User: The target is a DUF1918 domain-containing protein from Kutzneria, possibly just one domain of it.

Target sequence: MYAEAGDMLVVESFSIGRPGKRGLILEVRGADGAPPYVVRWLESSREATVFPGPDARVVRAAGAAPRG

Starting nanobody: QVQLQESGGGLVQPGGSLRLSCAASGFTDSNYMMGWFRQAPGKEREFVAASIISGPYNNYADSVKGRFTISTDNAKNTVYLQMNSLNSGDTAVYYCAAAGWIGGAYTFSDEDGYWGQGTQVTVSS

Folding the sequences together gives this model.
Amino acid sequence: MYAEAGDMLVVESFSIGRPGKRGLILEVRGADGAPPYVVRWLESSREATVFPGPDARVVRAAGAAPRG
Amino acid sequence: QVQLQESGGGLVQPGGSLRLSCAASGFTDSNYMMGWFRQAPGKEREFVAASIISGPYNNYADSVKGRFTISTDNAKNTVYLQMNSLNSGDTAVYYCAAAGWIGGAYTFSDEDGYWGQGTQVTVSS
């Protein structure tokens, strides 16, 4: 998994009536874009250090230039 | 009911080594991550290292990579941090932390995570 500050972390829910979580990645604390990420959750505005599981994904910020 | 107990902190000379231990109790689920954060005076608490208690994933902050080693004893629900080549920048209170698998992630936060009381590590010349 790779992320940069400004990207969105998306954790989907497969349960009926349970919306997924989205958070703004504020900082990348792992090497080479790897977890953990400091994330501000959009719904709660709370911050956490997060190690995402395999069902989470990183969405690049809109208008962000590709790396390289 | 989750309780974390750190030990192993102390005063050490630059270039020295210490080994921290943290024993966990009260978990009813075997899928959790344990790790270490630290807080120096006047600074925010920062990530140091973490490992999944039942898996091979170890992660380190860049500032400690190559000098610190995290390991686990699954039978005792204990995590260890071997700290080598210590320098004055490593002086801090070291907190053991734990996070269960919730919502597709392991999340360490002041409100949802489990934290020990801290153990002081001081590196002085």

Where is the site?

Model: It spans the target's strand residues Val11, Lys21, Trp41 and Glu47 to Pro52, with loops around Arg29 to Pro36, Gly53 and Pro54. Every structure and binding effect here is computed rather than measured. Numbering is sequential along each chain, not by an antibody scheme.

User: In the binder's CDR3, Phe108 pairs backbones with target Thr49 and rests against Phe51. Is Phe108Ile a help, a hindrance, or neither for binding?

Model: Neither, really, as predicted. Isoleucine keeps the backbone hydrogen bond but loses Phe51, a contact that seems dispensable here. The starting design remains the reference, the best so far, on which each step builds.

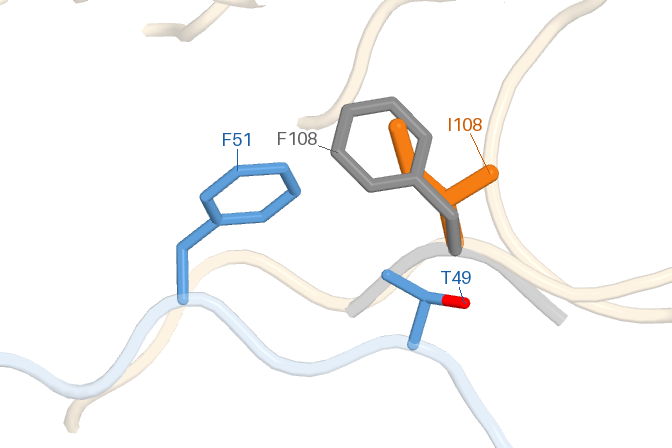
Phe108Ile, with the old side chain gray, the new one orange, and target Thr49 and Phe51 blue. These views use one predicted model apiece and draw its polar contacts as dashes; the text goes by what most predictions agree on, which may be fewer bonds.

User: Binder Thr107 grazes target Ala48 to Val50, and Glu111 forms a salt bridge with Arg46. Predict how Thr107Ser with Glu111Asp affects complex formation.

Model: It is predicted to be about unaffected, so the reference stays. Serine hydrogen-bonds to target Trp41, while aspartate keeps the bridge and bonds to Ser44, without evident gain.

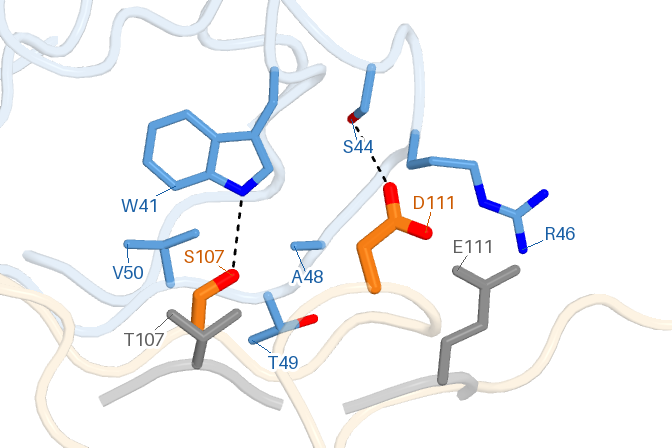
Thr107Ser and Glu111Asp near target Trp41, Ser44 and Arg46.

User: CDR2's Asn59 bonds to target Pro35's backbone and, like Phe108, touches Phe51. CDR3's Trp101 covers Gly53 and Pro54. Do Asn59Asp, Trp101Met and Phe108Asn make the binder stickier?

Model: No, far less sticky in prediction, with no reliable placement. Removing two aromatic rings while adding charge near a nonpolar patch may be responsible.

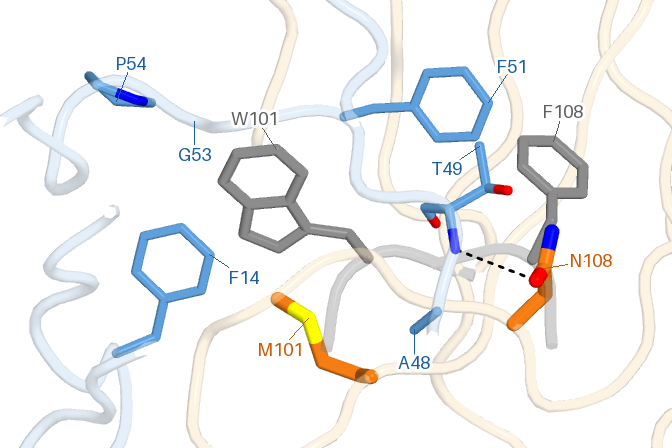
Phe108Asn and Trp101Met near target Thr49, Phe51, Gly53 and Pro54.

User: CDR2's Ile52 has no lasting target contact. With Ile52Leu, would the complex be more or less stable?

Model: Far more stable, as modelled, and this becomes the reference. Leucine makes no lasting contact either, but binder Tyr57 now leans on target Phe51. The differently branched side chain may help CDR2 settle.

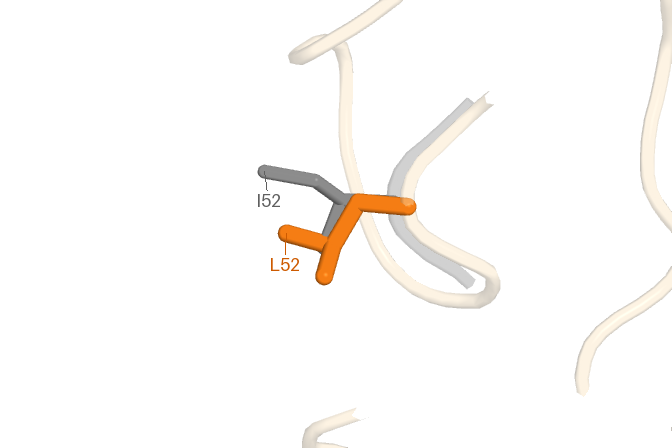
Ile52Leu, with no target residue close enough to draw.

User: Binder Tyr57 also bonds to target Pro52's backbone, while CDR1's Ser30 and CDR3's Gly100 lack steady partners. Tag Ser30Asp, Tyr57Lys and Gly100Val together: better, worse or tie.

Model: Worse, by prediction. None of the new residues holds the target, and losing tyrosine's contacts is a plausible cause.

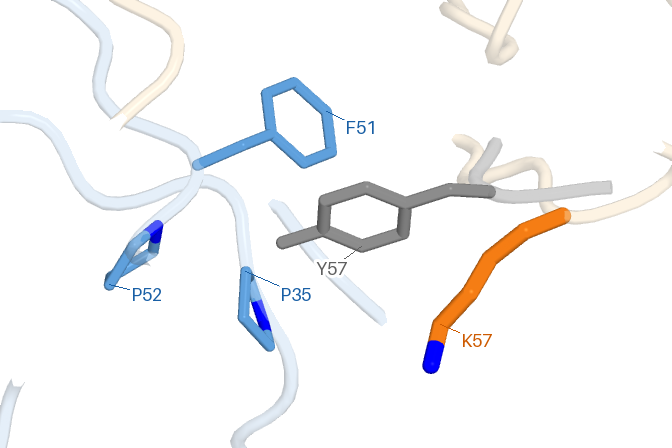
Tyr57Lys near target Pro35, Phe51 and Pro52.

User: Binder Tyr57 and Asn59 both touch target Phe51, and Gly103 brushes Val11. What is your verdict on Tyr57Arg, Asn59Leu and Gly103Arg?

Model: A large predicted hindrance. Both CDR2 positions still reach Phe51 but lose their hydrogen bonds. Arg103 also sits near target Arg18 and Lys21, which probably repel it.

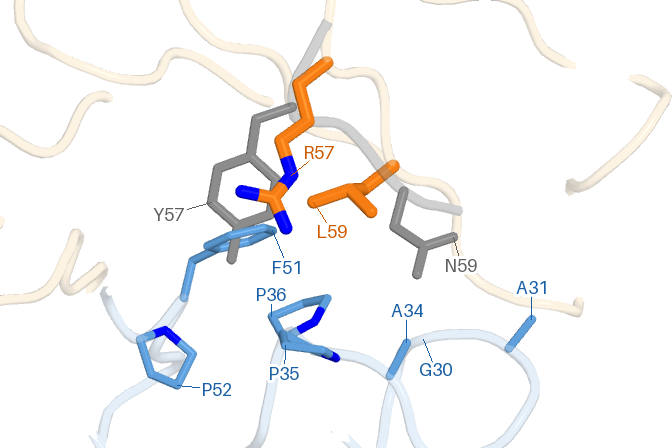
Asn59Leu and Tyr57Arg near target Pro35, Phe51 and Pro52.

User: CDR3's Gly104 pairs backbones with target Gly53, and Tyr106 with Phe51, which it also lies against. How do Gly104Leu and Tyr106Phe affect complex formation?

Model: It is predicted to be strongly disfavoured. Those contacts survive, leucine reaches target Val11, and the framework gains Ala31, though binder Asp62 nears the like-charged target Asp32. The contacts don't readily explain such a loss; glycine's flexibility or tyrosine's hydroxyl may matter.

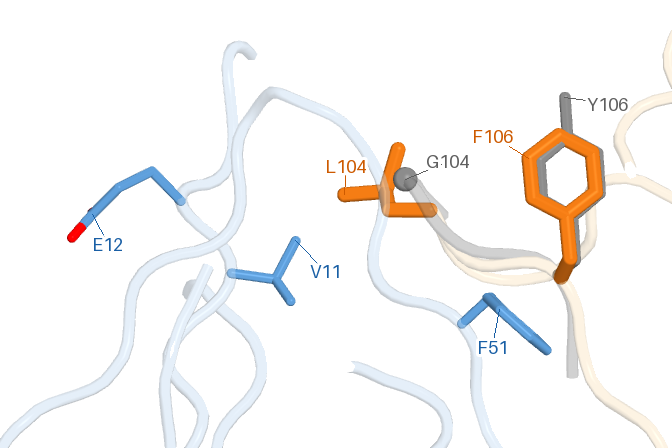
Gly104Leu and Tyr106Phe near target Val11, Glu12 and Phe51.

User: Binder Thr107 only skims target Ala48 to Val50. Does Thr107Ser alone make the binder stickier?

Model: No, it is predicted to be less sticky. Serine skims the same residues, so the contacts offer no explanation.

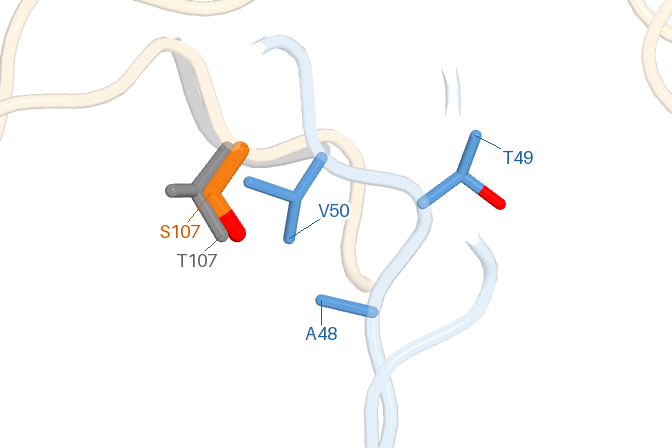
Thr107Ser near target Ala48, Thr49 and Val50.

User: CDR2's Ala50 joins binder Tyr106 and Phe108 around target Phe51. Would Ala50Arg, Tyr106Glu and Phe108Asn make the complex more or less stable?

Model: Far less stable, as computed, with no dependable binding arrangement. Charged and polar groups probably make poor surroundings for a phenyl ring.

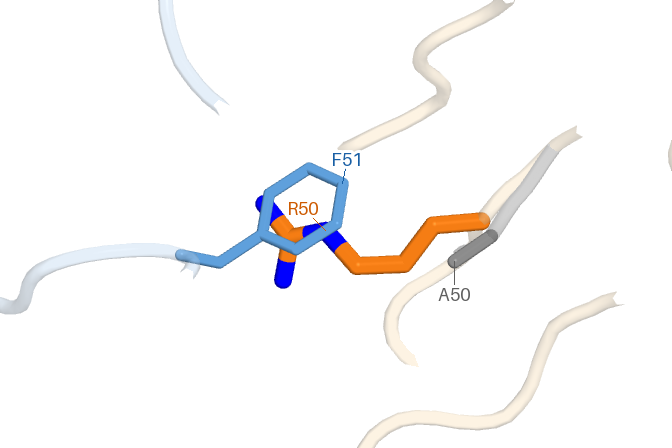
Ala50Arg laid onto the reference's pose, beside target Phe51.

User: Binder Tyr57 holds target Phe51 and Pro52, Trp101 covers Gly53 and Pro54, and Ala105 grazes Val50 to Gly53. Tag Tyr57Met, Trp101His and Ala105Ile: better, worse or tie.

Model: Worse, in prediction. Isoleucine nestles against target Val11, Trp41, Val50 and Pro52, but methionine lets go and histidine hardly reaches. Those losses may outweigh the new packing.

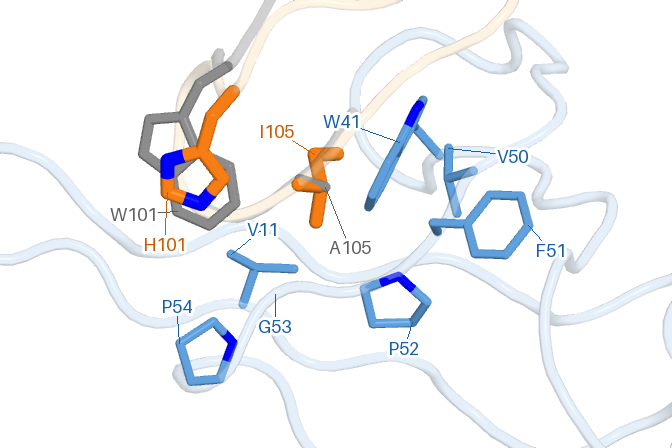
Ala105Ile and Trp101His near target Val11, Trp41 and Val50 to Pro54.

User: Binder Tyr106 and Phe108 pair with the target strand and flank its Phe51. Are Tyr106Gln and Phe108Met a help, a hindrance, or neither?

Model: A large predicted hindrance, leaving the binder's position uncertain. Since isoleucine is tolerated at 108, suspicion falls on losing Tyr106 or both rings together.

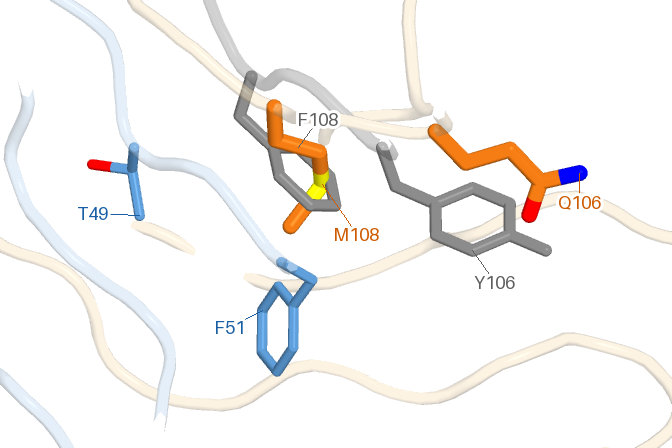
Tyr106Gln and Phe108Met laid onto the reference's pose, beside target Thr49 and Phe51.

User: CDR2's Asn58 just brushes target Phe51. Predict the effect of Asn58Thr on complex formation.

Model: Probably disfavoured, though the prediction is uncertain. Threonine has no steady partner, and binder Glu111 stops packing against target Arg46. Neither gives a clear cause.

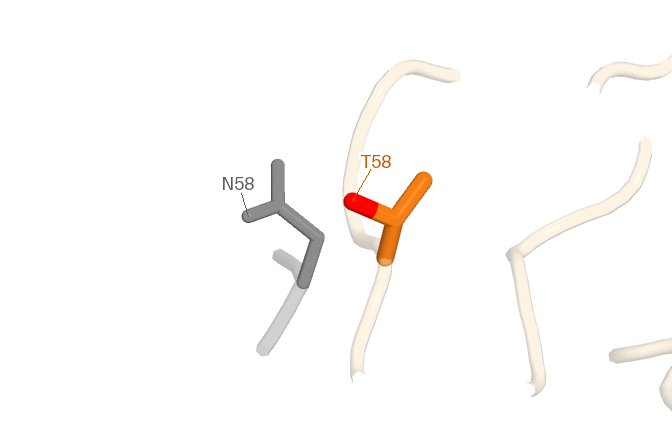
Asn58Thr, with no target residue near enough to show.

User: Binder Trp101 lies over target Gly53 and Pro54, and Ala105 lightly meets Val50 to Gly53. Do Trp101Asn and Ala105Gly make the binder stickier?

Model: No, far less sticky, as modelled. Asparagine loses hold and glycine makes only glancing contact, although binder Gly104 gains a bond to target Asp55. Lost nonpolar surface is a likely reason.

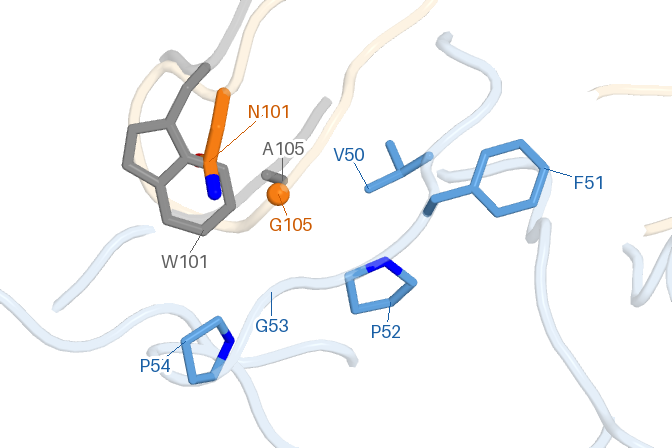
Ala105Gly and Trp101Asn near target Val50 to Pro54.

User: Binder Ala105 and Thr107 sit loosely along target Ala48 to Gly53. With Ala105Val and Thr107Ser, would the complex be more or less stable?

Model: More stable, by prediction, and both changes enter the reference. Valine fits against target Trp41, Val50 and Pro52, while serine stays loose. Because Thr107Ser alone does worse on the same reference, valine earns the credit, probably by filling that hydrophobic patch.

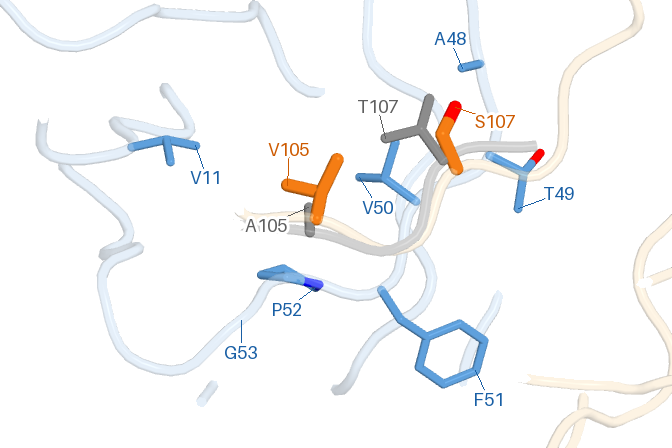
Ala105Val and Thr107Ser near target Val11 and Ala48 to Gly53.

User: In CDR3, Trp101 covers target Gly53 and Pro54, Ser109 touches Ala48, and Gly113 has no steady partner. Tag Trp101Phe, Ser109Thr and Gly113Ala: better, worse or tie.

Model: Better, as predicted, making this the reference. Phenylalanine keeps the loop contacts, threonine keeps Ala48 and bonds to target Thr49's backbone, and alanine remains unengaged. Some packing elsewhere on target Arg46, Thr49 and Pro52 disappears. The new bond may help, but no change is isolated.

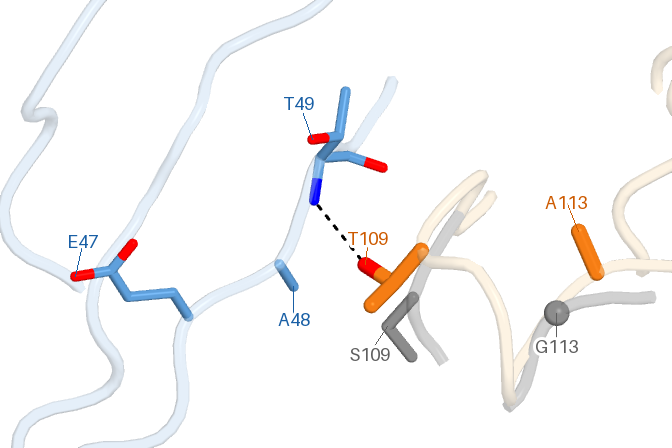
Ser109Thr and Gly113Ala with target Glu47, Ala48 and Thr49.

User: Binder Thr109 now touches target Ala48 and bonds to Thr49. What is your verdict on Thr109Ile?

Model: A predicted hindrance, despite added packing elsewhere on target Pro52. Isoleucine keeps Ala48 but has no hydroxyl, suggesting that the hydrogen bond matters.

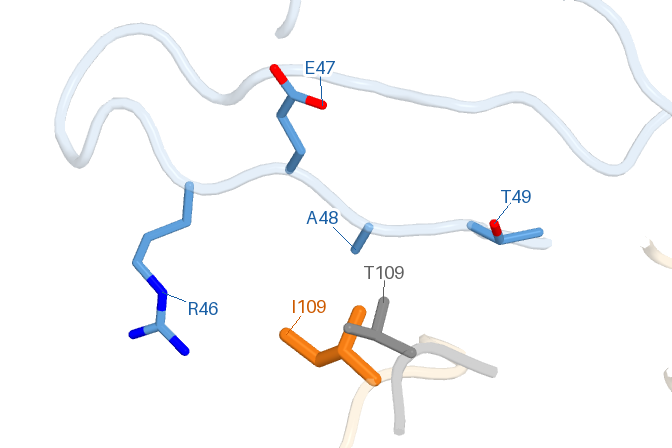
Thr109Ile near target Arg46 to Thr49.

User: Binder Phe101 rests on target Gly53 and Pro54, and Tyr106 on Phe51. Predict how Phe101Leu with Tyr106Ser affects complex formation.

Model: It is predicted to be strongly disfavoured. Leucine scarcely reaches the loop, serine keeps only the backbone pairing, and binder Thr109 loses its bond. Backbone pairing seems insufficient without the rings' packing.

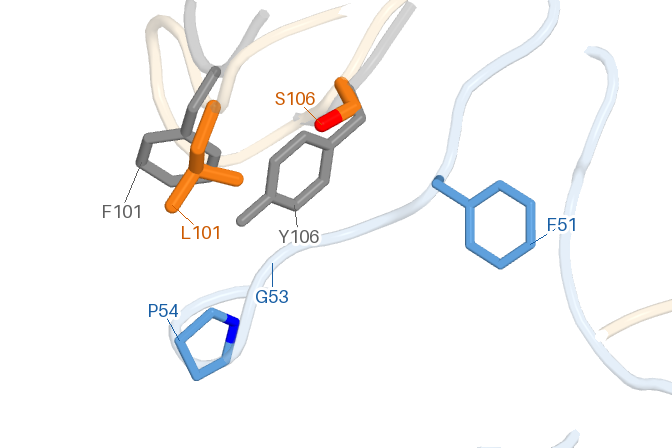
Tyr106Ser and Phe101Leu near target Phe51, Gly53 and Pro54.

User: Binder Tyr57 engages target Pro35, Phe51 and Pro52, Phe101 covers Gly53 and Pro54, and Glu111 now lacks a steady partner. Do Tyr57Arg, Phe101Leu and Glu111Arg make the binder stickier?

Model: No, less sticky, as computed. Arg57 keeps only the Pro52 bond, leucine makes faint contact, and binder Thr109 loses its bond. Arg111 approaches target Arg46, so repulsion may compound the lost packing.

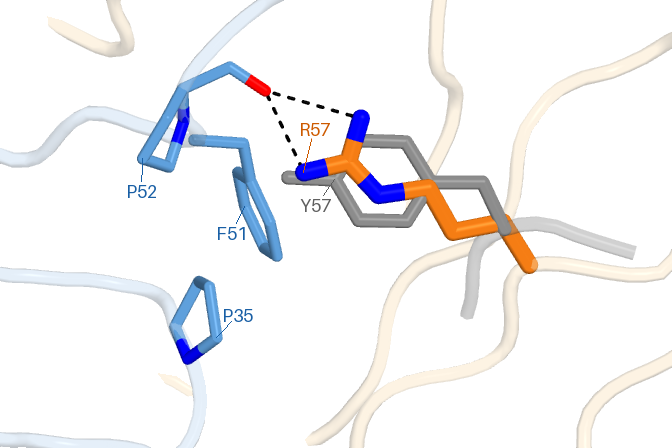
Tyr57Arg near target Pro35, Phe51 and Pro52.

User: Binder Phe101 meets target Gly53 and Pro54, Gly103's backbone bonds to Lys21, and Phe108 engages Thr49 and Phe51. Would Phe101Tyr, Gly103Glu and Phe108Trp make the complex more or less stable?

Model: Less stable, in prediction. Tyrosine keeps the loop contacts, glutamate forms a salt bridge with target Lys21, and tryptophan adds Pro36. However, binder framework residue Phe47 loses target Phe51. Crowding or the loss of a flexible glycine may be the cost.

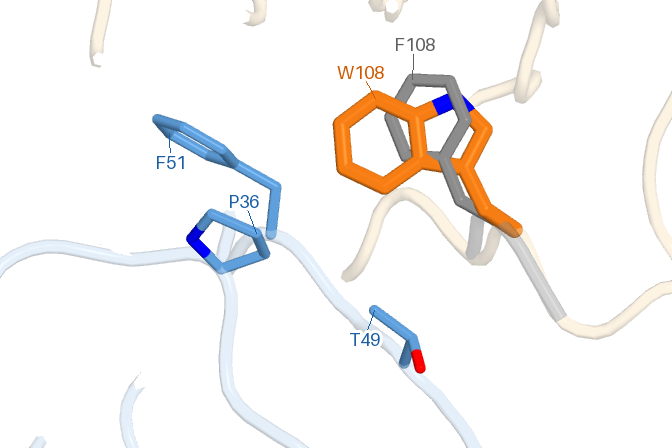
Phe108Trp near target Pro36, Thr49 and Phe51.

User: Which design is best overall?

Model: The one carrying Ile52Leu, Trp101Phe, Ala105Val, Thr107Ser, Ser109Thr and Gly113Ala. It is predicted to bind far better than the start, with a confidently modelled interface.

Final sequence: QVQLQESGGGLVQPGGSLRLSCAASGFTDSNYMMGWFRQAPGKEREFVAASLISGPYNNYADSVKGRFTISTDNAKNTVYLQMNSLNSGDTAVYYCAAAGFIGGVYSFTDEDAYWGQGTQVTVSS

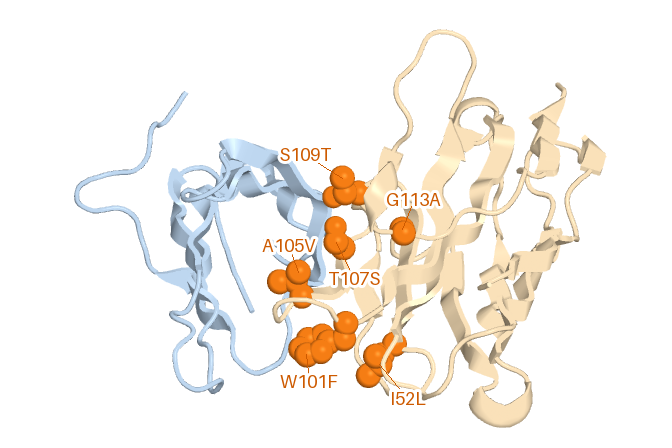
The final complex, with the target pale blue, the binder pale orange and changed side chains as orange spheres.

User: What does this target want from a binder?

Model: The predictions favour a CDR3 whose backbone at 104, 106 and 108 pairs with target Gly53, Phe51 and Thr49. They also favour a largely nonpolar enclosure for Phe51, built from binder Met33, Phe47, Ala50, Tyr57, Asn59, Tyr106 and Phe108, with Tyr57 and Asn59 adding hydrogen bonds. Isoleucine is tolerated at 108 in the starting design.

Elsewhere in the binder, they favour leucine at 52 as apparent indirect support, an aromatic ring at 101 over target Gly53 and Pro54, valine at 105 against target Trp41 and Val50, and threonine's hydroxyl at 109.

They count against stripping the rings around target Phe51, adding charge there, placing positive residues near target Lys21 or Arg46, and replacing binder Gly103 or Gly104, though these warnings all come from combined changes.